Mutations in a nanobody against a Rhodospirillales DUF2147 domain-containing protein

The target is a DUF2147 domain-containing protein from Rhodospirillales: MRILLLLALLAFPAAAQQRGLAIYDGSWVGMRTLQCRVGGRLQRERVTMTIRNGEVTVPGLLGDPELIGTVDARGEVRLPQFNTFGRGEGTIRGDHFEGEHMNRSRNCLMNYDLRREPAPARR

The starting nanobody, numbered sequentially along its chain: QVQLQESGGGLVQAGGSLRLSCAASGSTSSIYNMGWYRQAPGKQRELVAVIGRRLINYADSVKGRFTISRDNAKNTVYLQMDSLRPEDTAVYYCNAITRAREEGPYWGQGTQVTVSS

Every structure and binding outcome described here is a computational prediction, not a measurement.

The first step combines p.Gly52Asn in CDR2 with p.Ala100Tyr and p.Glu102Asp in CDR3. The binder's Gly52 grazes target Glu100 and Leu109, its Ala100 rests on target Met31, and its Glu102 just reaches target Arg44. Predicted affinity falls far below that of the starting design, and no reliable pose emerges. Enlarging either small residue may crowd the interface, but the effects cannot be separated.

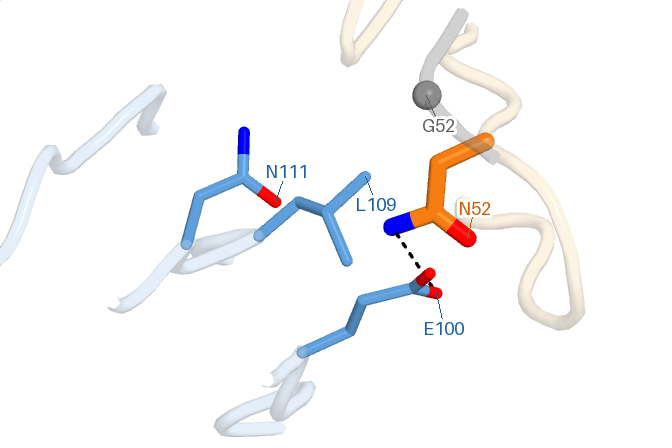
The p.Gly52Asn site, with the old residue in gray, the new in orange, and target Glu100, Leu109 and Asn111 in blue. In every panel, a dashed line is a polar contact in that particular model; the description keeps to bonds found in a majority of the models.

The next step applies p.Arg54Leu, p.Ile97Asp and p.Arg101Ile to the starting design. In CDR2, Arg54 lies against target Glu89 and hydrogen-bonds to target Glu100 through the backbone. In CDR3, Ile97 contacts target Gln35 and Leu42, while Arg101 sits near the like-charged target Arg115. The variant is predicted to bind much more weakly, with no convincing placement. Putting a charge against Leu42 and removing a polar neighbor of Glu89 are both plausible costs.

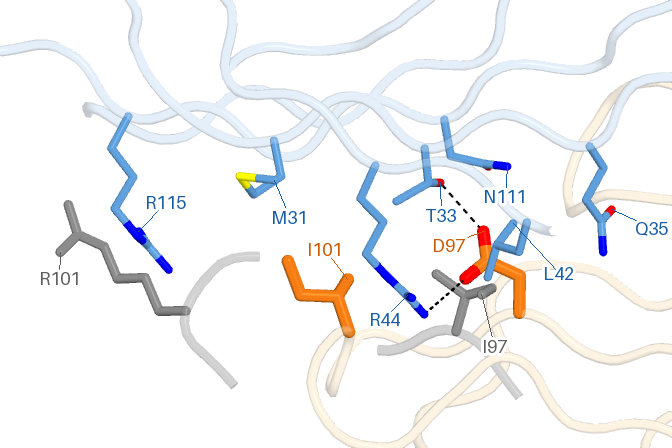
Mutations p.Ile97Asp and p.Arg101Ile, with target Met31, Gln35, Leu42 and Arg115.

Another step pairs p.Asn57Asp with p.Ile97Pro. The binder's Asn57, in CDR2, touches target Met102 and hydrogen-bonds to the backbone of target Asn107; Ile97 covers target Gln35 and Leu42. This pair comes out far behind in the prediction and yields no dependable complex. Aspartate probably suits a methionine neighbor poorly, and proline may distort the base of CDR3.

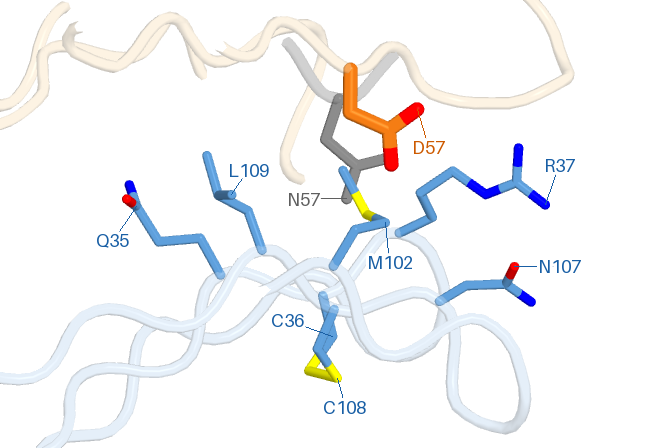
Mutation p.Asn57Asp overlaid on the earlier pose, near target Met102, Asn107 and Leu109.

Then p.Asn57His and p.Arg101Lys alter the binder residues beside target Met102 and Asn107 and beside target Arg115, respectively. The design scores far below the start, again without a trustworthy pose. Lysine preserves the positive charge, so the polar ring at position 57 is the likelier cause, though that remains an inference.

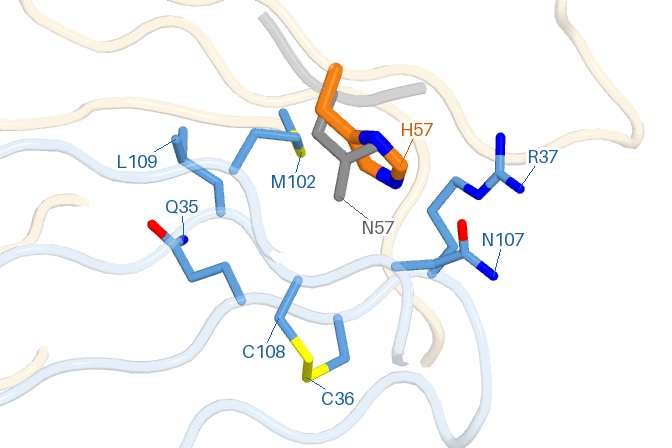
Mutation p.Asn57His overlaid on the earlier pose, among target Met102, Asn107, Cys108 and Leu109.

The following step makes p.Tyr32Arg and p.Asn57Leu. Tyr32, in CDR1, leans on target Asn111, and Asn57 holds its contacts with target Met102 and Asn107. Predicted affinity rises, making this the best design so far. Arg32 forms a salt bridge with target Glu98, while binder Arg53 loses its own bridge to that residue. Leu57 spreads across target Met102, Asn107, Cys108 and Leu109. This largely nonpolar patch seems to suit an aliphatic side chain, although either mutation could supply the gain.

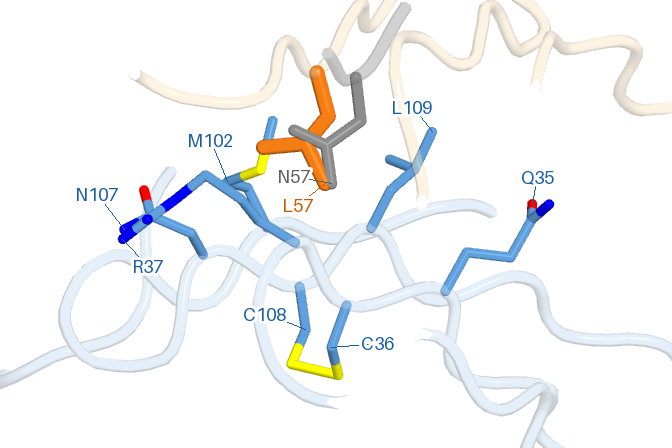
Mutation p.Asn57Leu with target Met102, Asn107, Cys108 and Leu109.

On that background come p.Arg54Ile and p.Leu57Phe. Here Arg54 has a salt bridge with target Glu89, and Leu57 occupies the patch around target Met102. The result is far behind the best design so far in the prediction. Ile54 retains the backbone hydrogen bond to target Glu100 but offers Glu89 no polar partner. Phe57 still touches target Met102 and Asn107 but loses Cys108 and Leu109, suggesting that a flat ring fits less well than a branched chain.

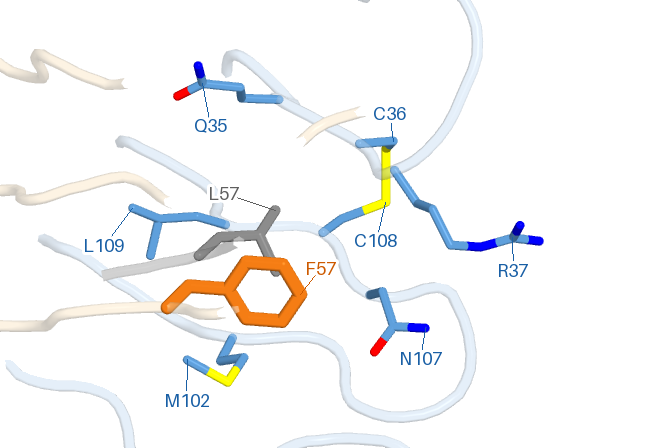
Mutation p.Leu57Phe beside target Met102, Asn107, Cys108 and Leu109.

In CDR1, p.Arg32Tyr restores the original residue and p.Asn33Val changes its neighbor. Beforehand, Arg32 pairs with target Glu98 and Asn33 hydrogen-bonds to target Gln35. The design is predicted to bind more weakly. Tyr32 settles against target Asn111 and Asp113, and Val33 against Asn111. Nonpolar contact apparently does not repay the lost salt bridge and hydrogen bond.

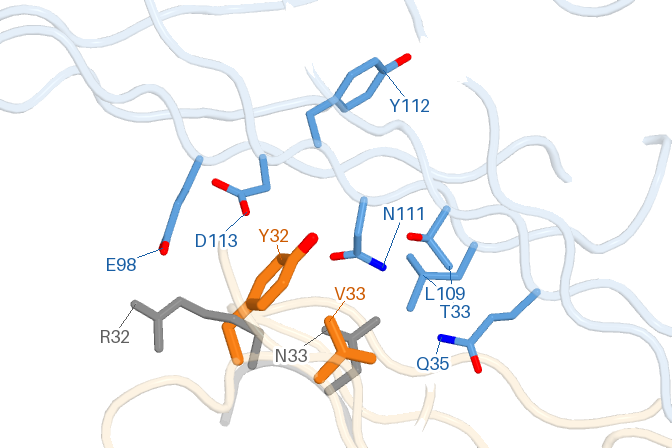
Mutations p.Arg32Tyr and p.Asn33Val, with target Gln35, Glu98, Asn111 and Asp113.

The next step brings together p.Gly52Ser, p.Leu57Asp and p.Ile97Phe. Gly52 skims target Glu100 and Leu109, Leu57 covers the Met102 patch, and Ile97 in this model meets target Thr33 and Leu42. Predicted affinity falls steeply, and the binder finds no well-defined position. Aspartate at 57 again accompanies a lost pose, as does a side chain at 52, but the bulk of Phe97 could also be responsible.

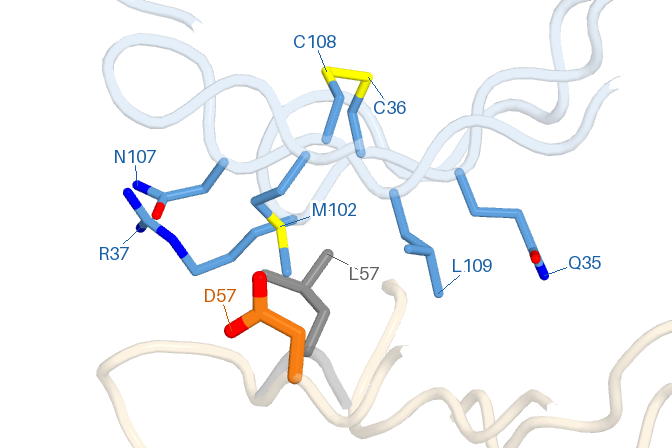
Mutation p.Leu57Asp overlaid on the earlier pose, facing target Met102, Cys108 and Leu109.

Two other positions change with p.Leu55Trp and p.Asn95Gly. Leu55, in CDR2, lies across target Glu100, His101, Met102 and Leu109, with a backbone hydrogen bond to Glu100. Asn95, at the base of CDR3, hydrogen-bonds to target Gln35. The variant scores far below the best design so far. Trp55 reaches target Arg104 but loses His101 and the backbone bond, and Gly95 makes no lasting contact. The large indole may displace CDR2 just as Gln35 loses a partner.

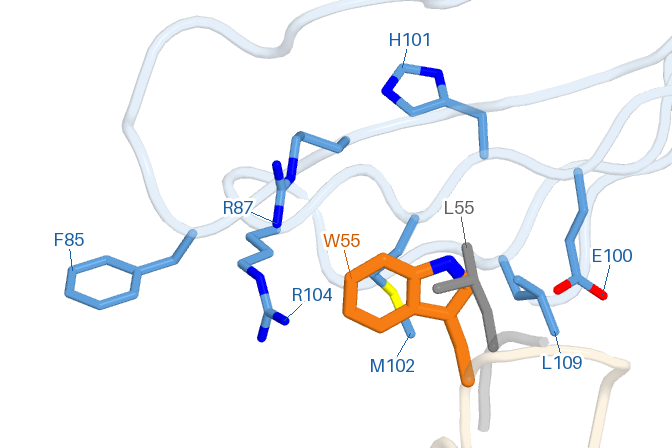
Mutation p.Leu55Trp with target Glu100, His101, Met102, Arg104 and Leu109.

The same leucine, on target Glu100, His101, Met102 and Leu109, changes in p.Leu55Phe, together with p.Arg101Tyr near target Arg115. Predicted affinity is about unchanged, and neither mutation is kept. Phe55 preserves the backbone bond to target Glu100 and adds contact with Glu89, while Tyr101 rests on target Met31 and Asp113. Binder Leu57, however, loses target Leu109. Position 55 seems to tolerate a ring as long as the backbone bond survives.

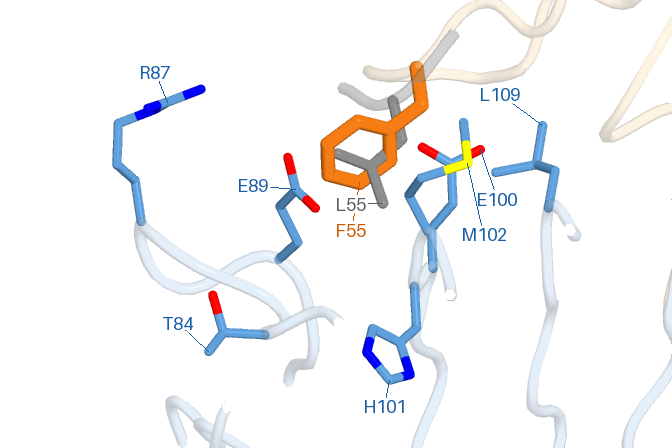
Mutation p.Leu55Phe among target Glu89, Glu100, Met102 and Leu109.

Next are p.Asn33Ser, at a hydrogen-bond partner of target Gln35, and p.Glu102Leu, at a residue only brushing target Arg44. This design comes out behind in the prediction. Leu102 gains contact with target Met31 and Asp113 and a backbone hydrogen bond to Arg44. The shorter Ser33 hardly reaches target Gln35, however, and framework Tyr37 loses its bond to that glutamine too. Those losses may outweigh the added packing.

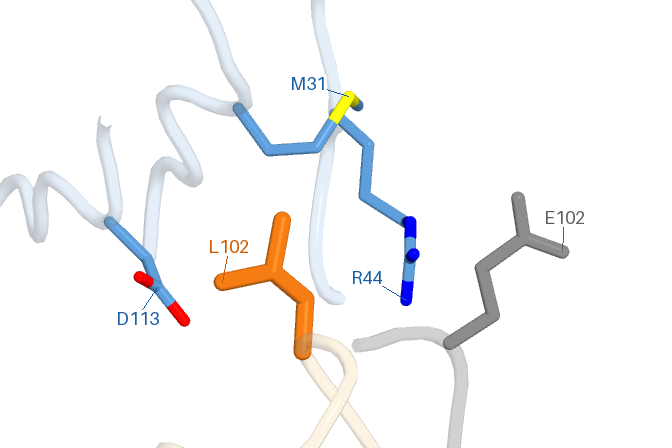
Mutation p.Glu102Leu near target Met31, Arg44 and Asp113, with the old binder overlaid on the new pose.

Further along CDR3, p.Glu103Trp replaces a residue in faint contact with target Arg44, and p.Pro105Met replaces one resting on target Leu42. The pair is predicted to bind more tightly and becomes the best design so far. Trp103 covers target Met31, Thr33, Asn111 and Asp113 and hydrogen-bonds to Arg44 through the backbone. Met105 extends along the target loop at Gly40, Arg41 and Leu42. Framework Glu46 also takes over a salt bridge to target Arg37 from binder Asp60. Both larger side chains probably help by burying more surface, though neither is tested alone.

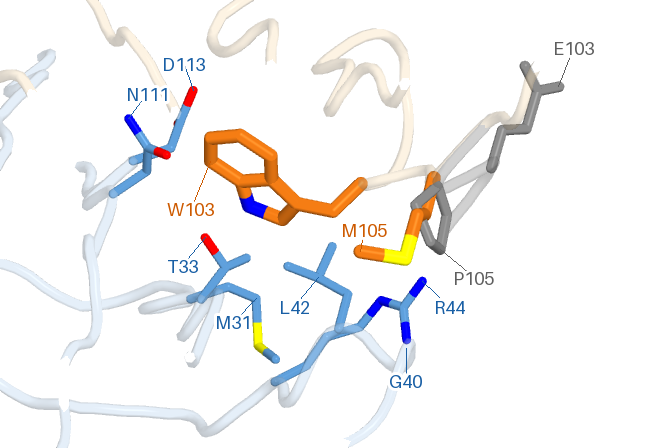
Mutations p.Glu103Trp and p.Pro105Met with target Met31, Thr33, Leu42 and Asn111, the old binder overlaid on the new pose.

With those retained, p.Thr28Ile in CDR1 and p.Arg101Asp in CDR3 change residues that now have no consistent target contact. The design scores level with the best design so far and is not carried forward. Neither new side chain engages the target. Even reversing the charge at 101 appears to matter little, which argues against this position causing the earlier losses.

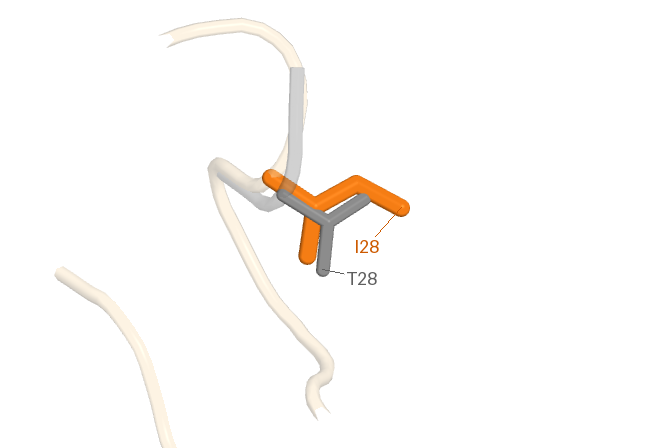
Mutation p.Thr28Ile, with no target residue close enough to be drawn.

The following step combines p.Leu57Ile, p.Ile97Val and p.Gly104Asp. Leu57 now touches target Met102, Asn107 and Cys108, Ile97 sits on target Gln35 and Leu42, and Gly104 lightly contacts target Leu42 and Arg44. Predicted affinity rises, and all three mutations enter the best design so far. Ile57 exchanges target Asn107 for Leu109, while binder Tyr58 gains a backbone hydrogen bond to Asn107 and binder Asn33 reaches Leu109. Val97 keeps the same partners, and Asp104 stays peripheral. A closer fit around Leu109 is a possible explanation, but no single mutation can be credited.

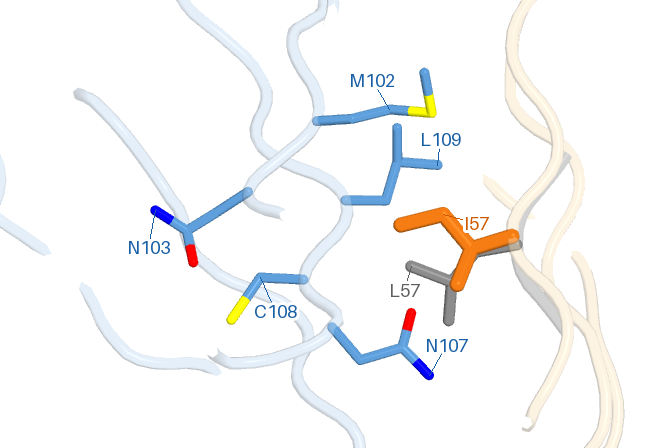
Mutation p.Leu57Ile with target Met102, Asn107, Cys108 and Leu109.

From there, p.Ile57Trp and p.Val97Tyr alter the residues lying on target Met102, Cys108 and Leu109 and on target Gln35 and Leu42. The variant falls far behind in the prediction, with no credible pose. Every design given an aromatic residue at either position fares poorly, which suggests limited room at these sites.

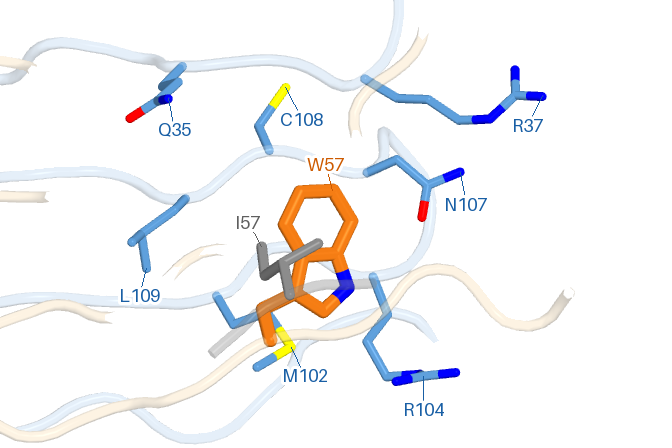
Mutation p.Ile57Trp near target Met102, Asn107, Cys108 and Leu109.

Another step makes p.Arg54Asn, at the salt bridge to target Glu89, and p.Asp104Glu, at the fringe of target Leu42 and Arg44. Predicted binding holds about steady, so the best design so far stays as it is. Asn54 hydrogen-bonds to target Glu89 and keeps the backbone bond to Glu100, while Glu104 remains marginal. Set beside the leucine and isoleucine variants, this suggests that polarity matters more than positive charge at 54.

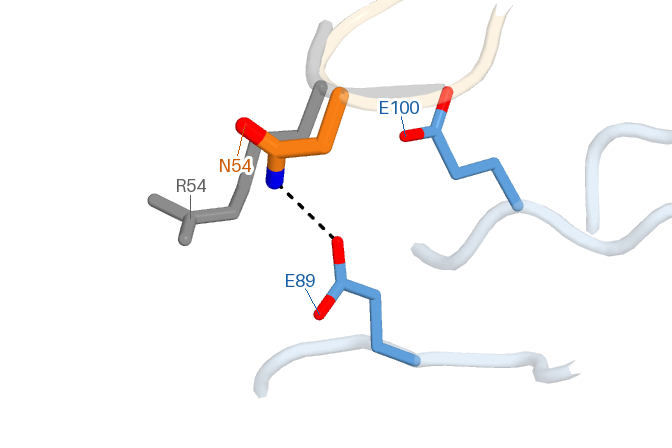
Mutation p.Arg54Asn with target Glu89 and Glu100.

Then p.Asn33Ser is combined with p.Trp103Glu. Asn33 hydrogen-bonds to target Gln35 and Asn111 and touches Leu109, while Trp103 spans target Met31, Thr33, Asn111 and Asp113. The design is predicted to bind far more weakly. Ser33 keeps only the bond to target Gln35, Glu103 touches only target Thr33, and binder Arg32 loses its salt bridge to target Glu98. Serine at 33 accompanies a smaller drop earlier, so losing the tryptophan probably adds substantially to this one.

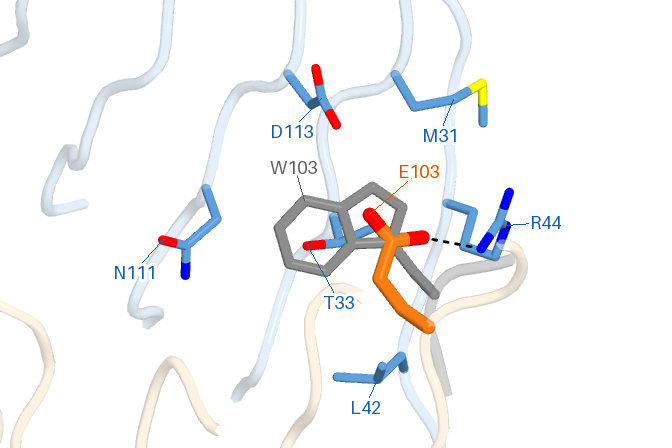
Mutation p.Trp103Glu among target Met31, Thr33, Arg44, Asn111 and Asp113.

The best design overall carries p.Tyr32Arg, p.Asn57Ile, p.Ile97Val, p.Glu103Trp, p.Gly104Asp and p.Pro105Met. It is predicted to bind far more tightly than the start, with a confidently modelled interface.

Its sequence is: QVQLQESGGGLVQAGGSLRLSCAASGSTSSIRNMGWYRQAPGKQRELVAVIGRRLIIYADSVKGRFTISRDNAKNTVYLQMDSLRPEDTAVYYCNAVTRAREWDMYWGQGTQVTVSS

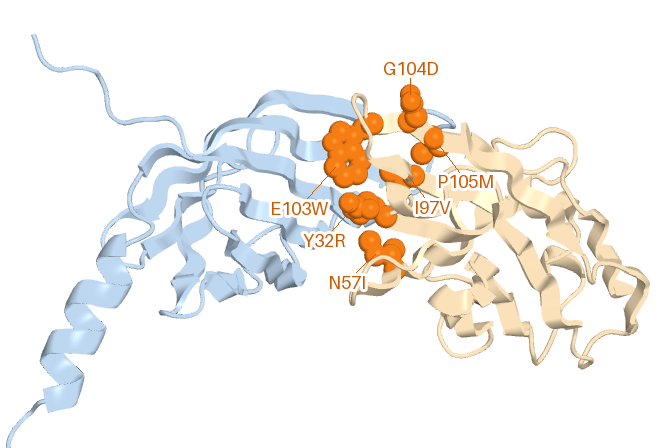
The whole complex, with the target in pale blue, the binder in pale orange and the side chains that differ from the start as orange spheres.

Against this target, the predictions favor nonpolar side chains sized to each site. Binder position 57 suits isoleucine or leucine against target Met102, Cys108 and Leu109, and neighboring 55 takes leucine or phenylalanine with its backbone bond to target Glu100 intact. Position 97 suits valine or isoleucine against target Gln35 and Leu42. Larger residues fit further along CDR3, with tryptophan at 103 over target Met31, Thr33 and Asn111, and methionine at 105 beside target Leu42.

The favored polar contacts are binder Arg32 with target Glu98, arginine or asparagine at 54 with target Glu89, and binder Asn33, Tyr37 and Asn95 around target Gln35. Framework Glu46 and Leu47 hold target Arg37. Binder positions 28 and 101 appear permissive, and 104 accepts either acidic residue.

The predictions disfavor aspartate or aromatic rings at binder positions 57 and 97, proline at 97, aliphatic residues at 54, tryptophan at 55, and replacing Asn33, Gly52, Asn95 or Trp103. Because every step changes several residues at once, these preferences are inferences, firmest at positions 33, 57 and 97, where the pattern repeats most.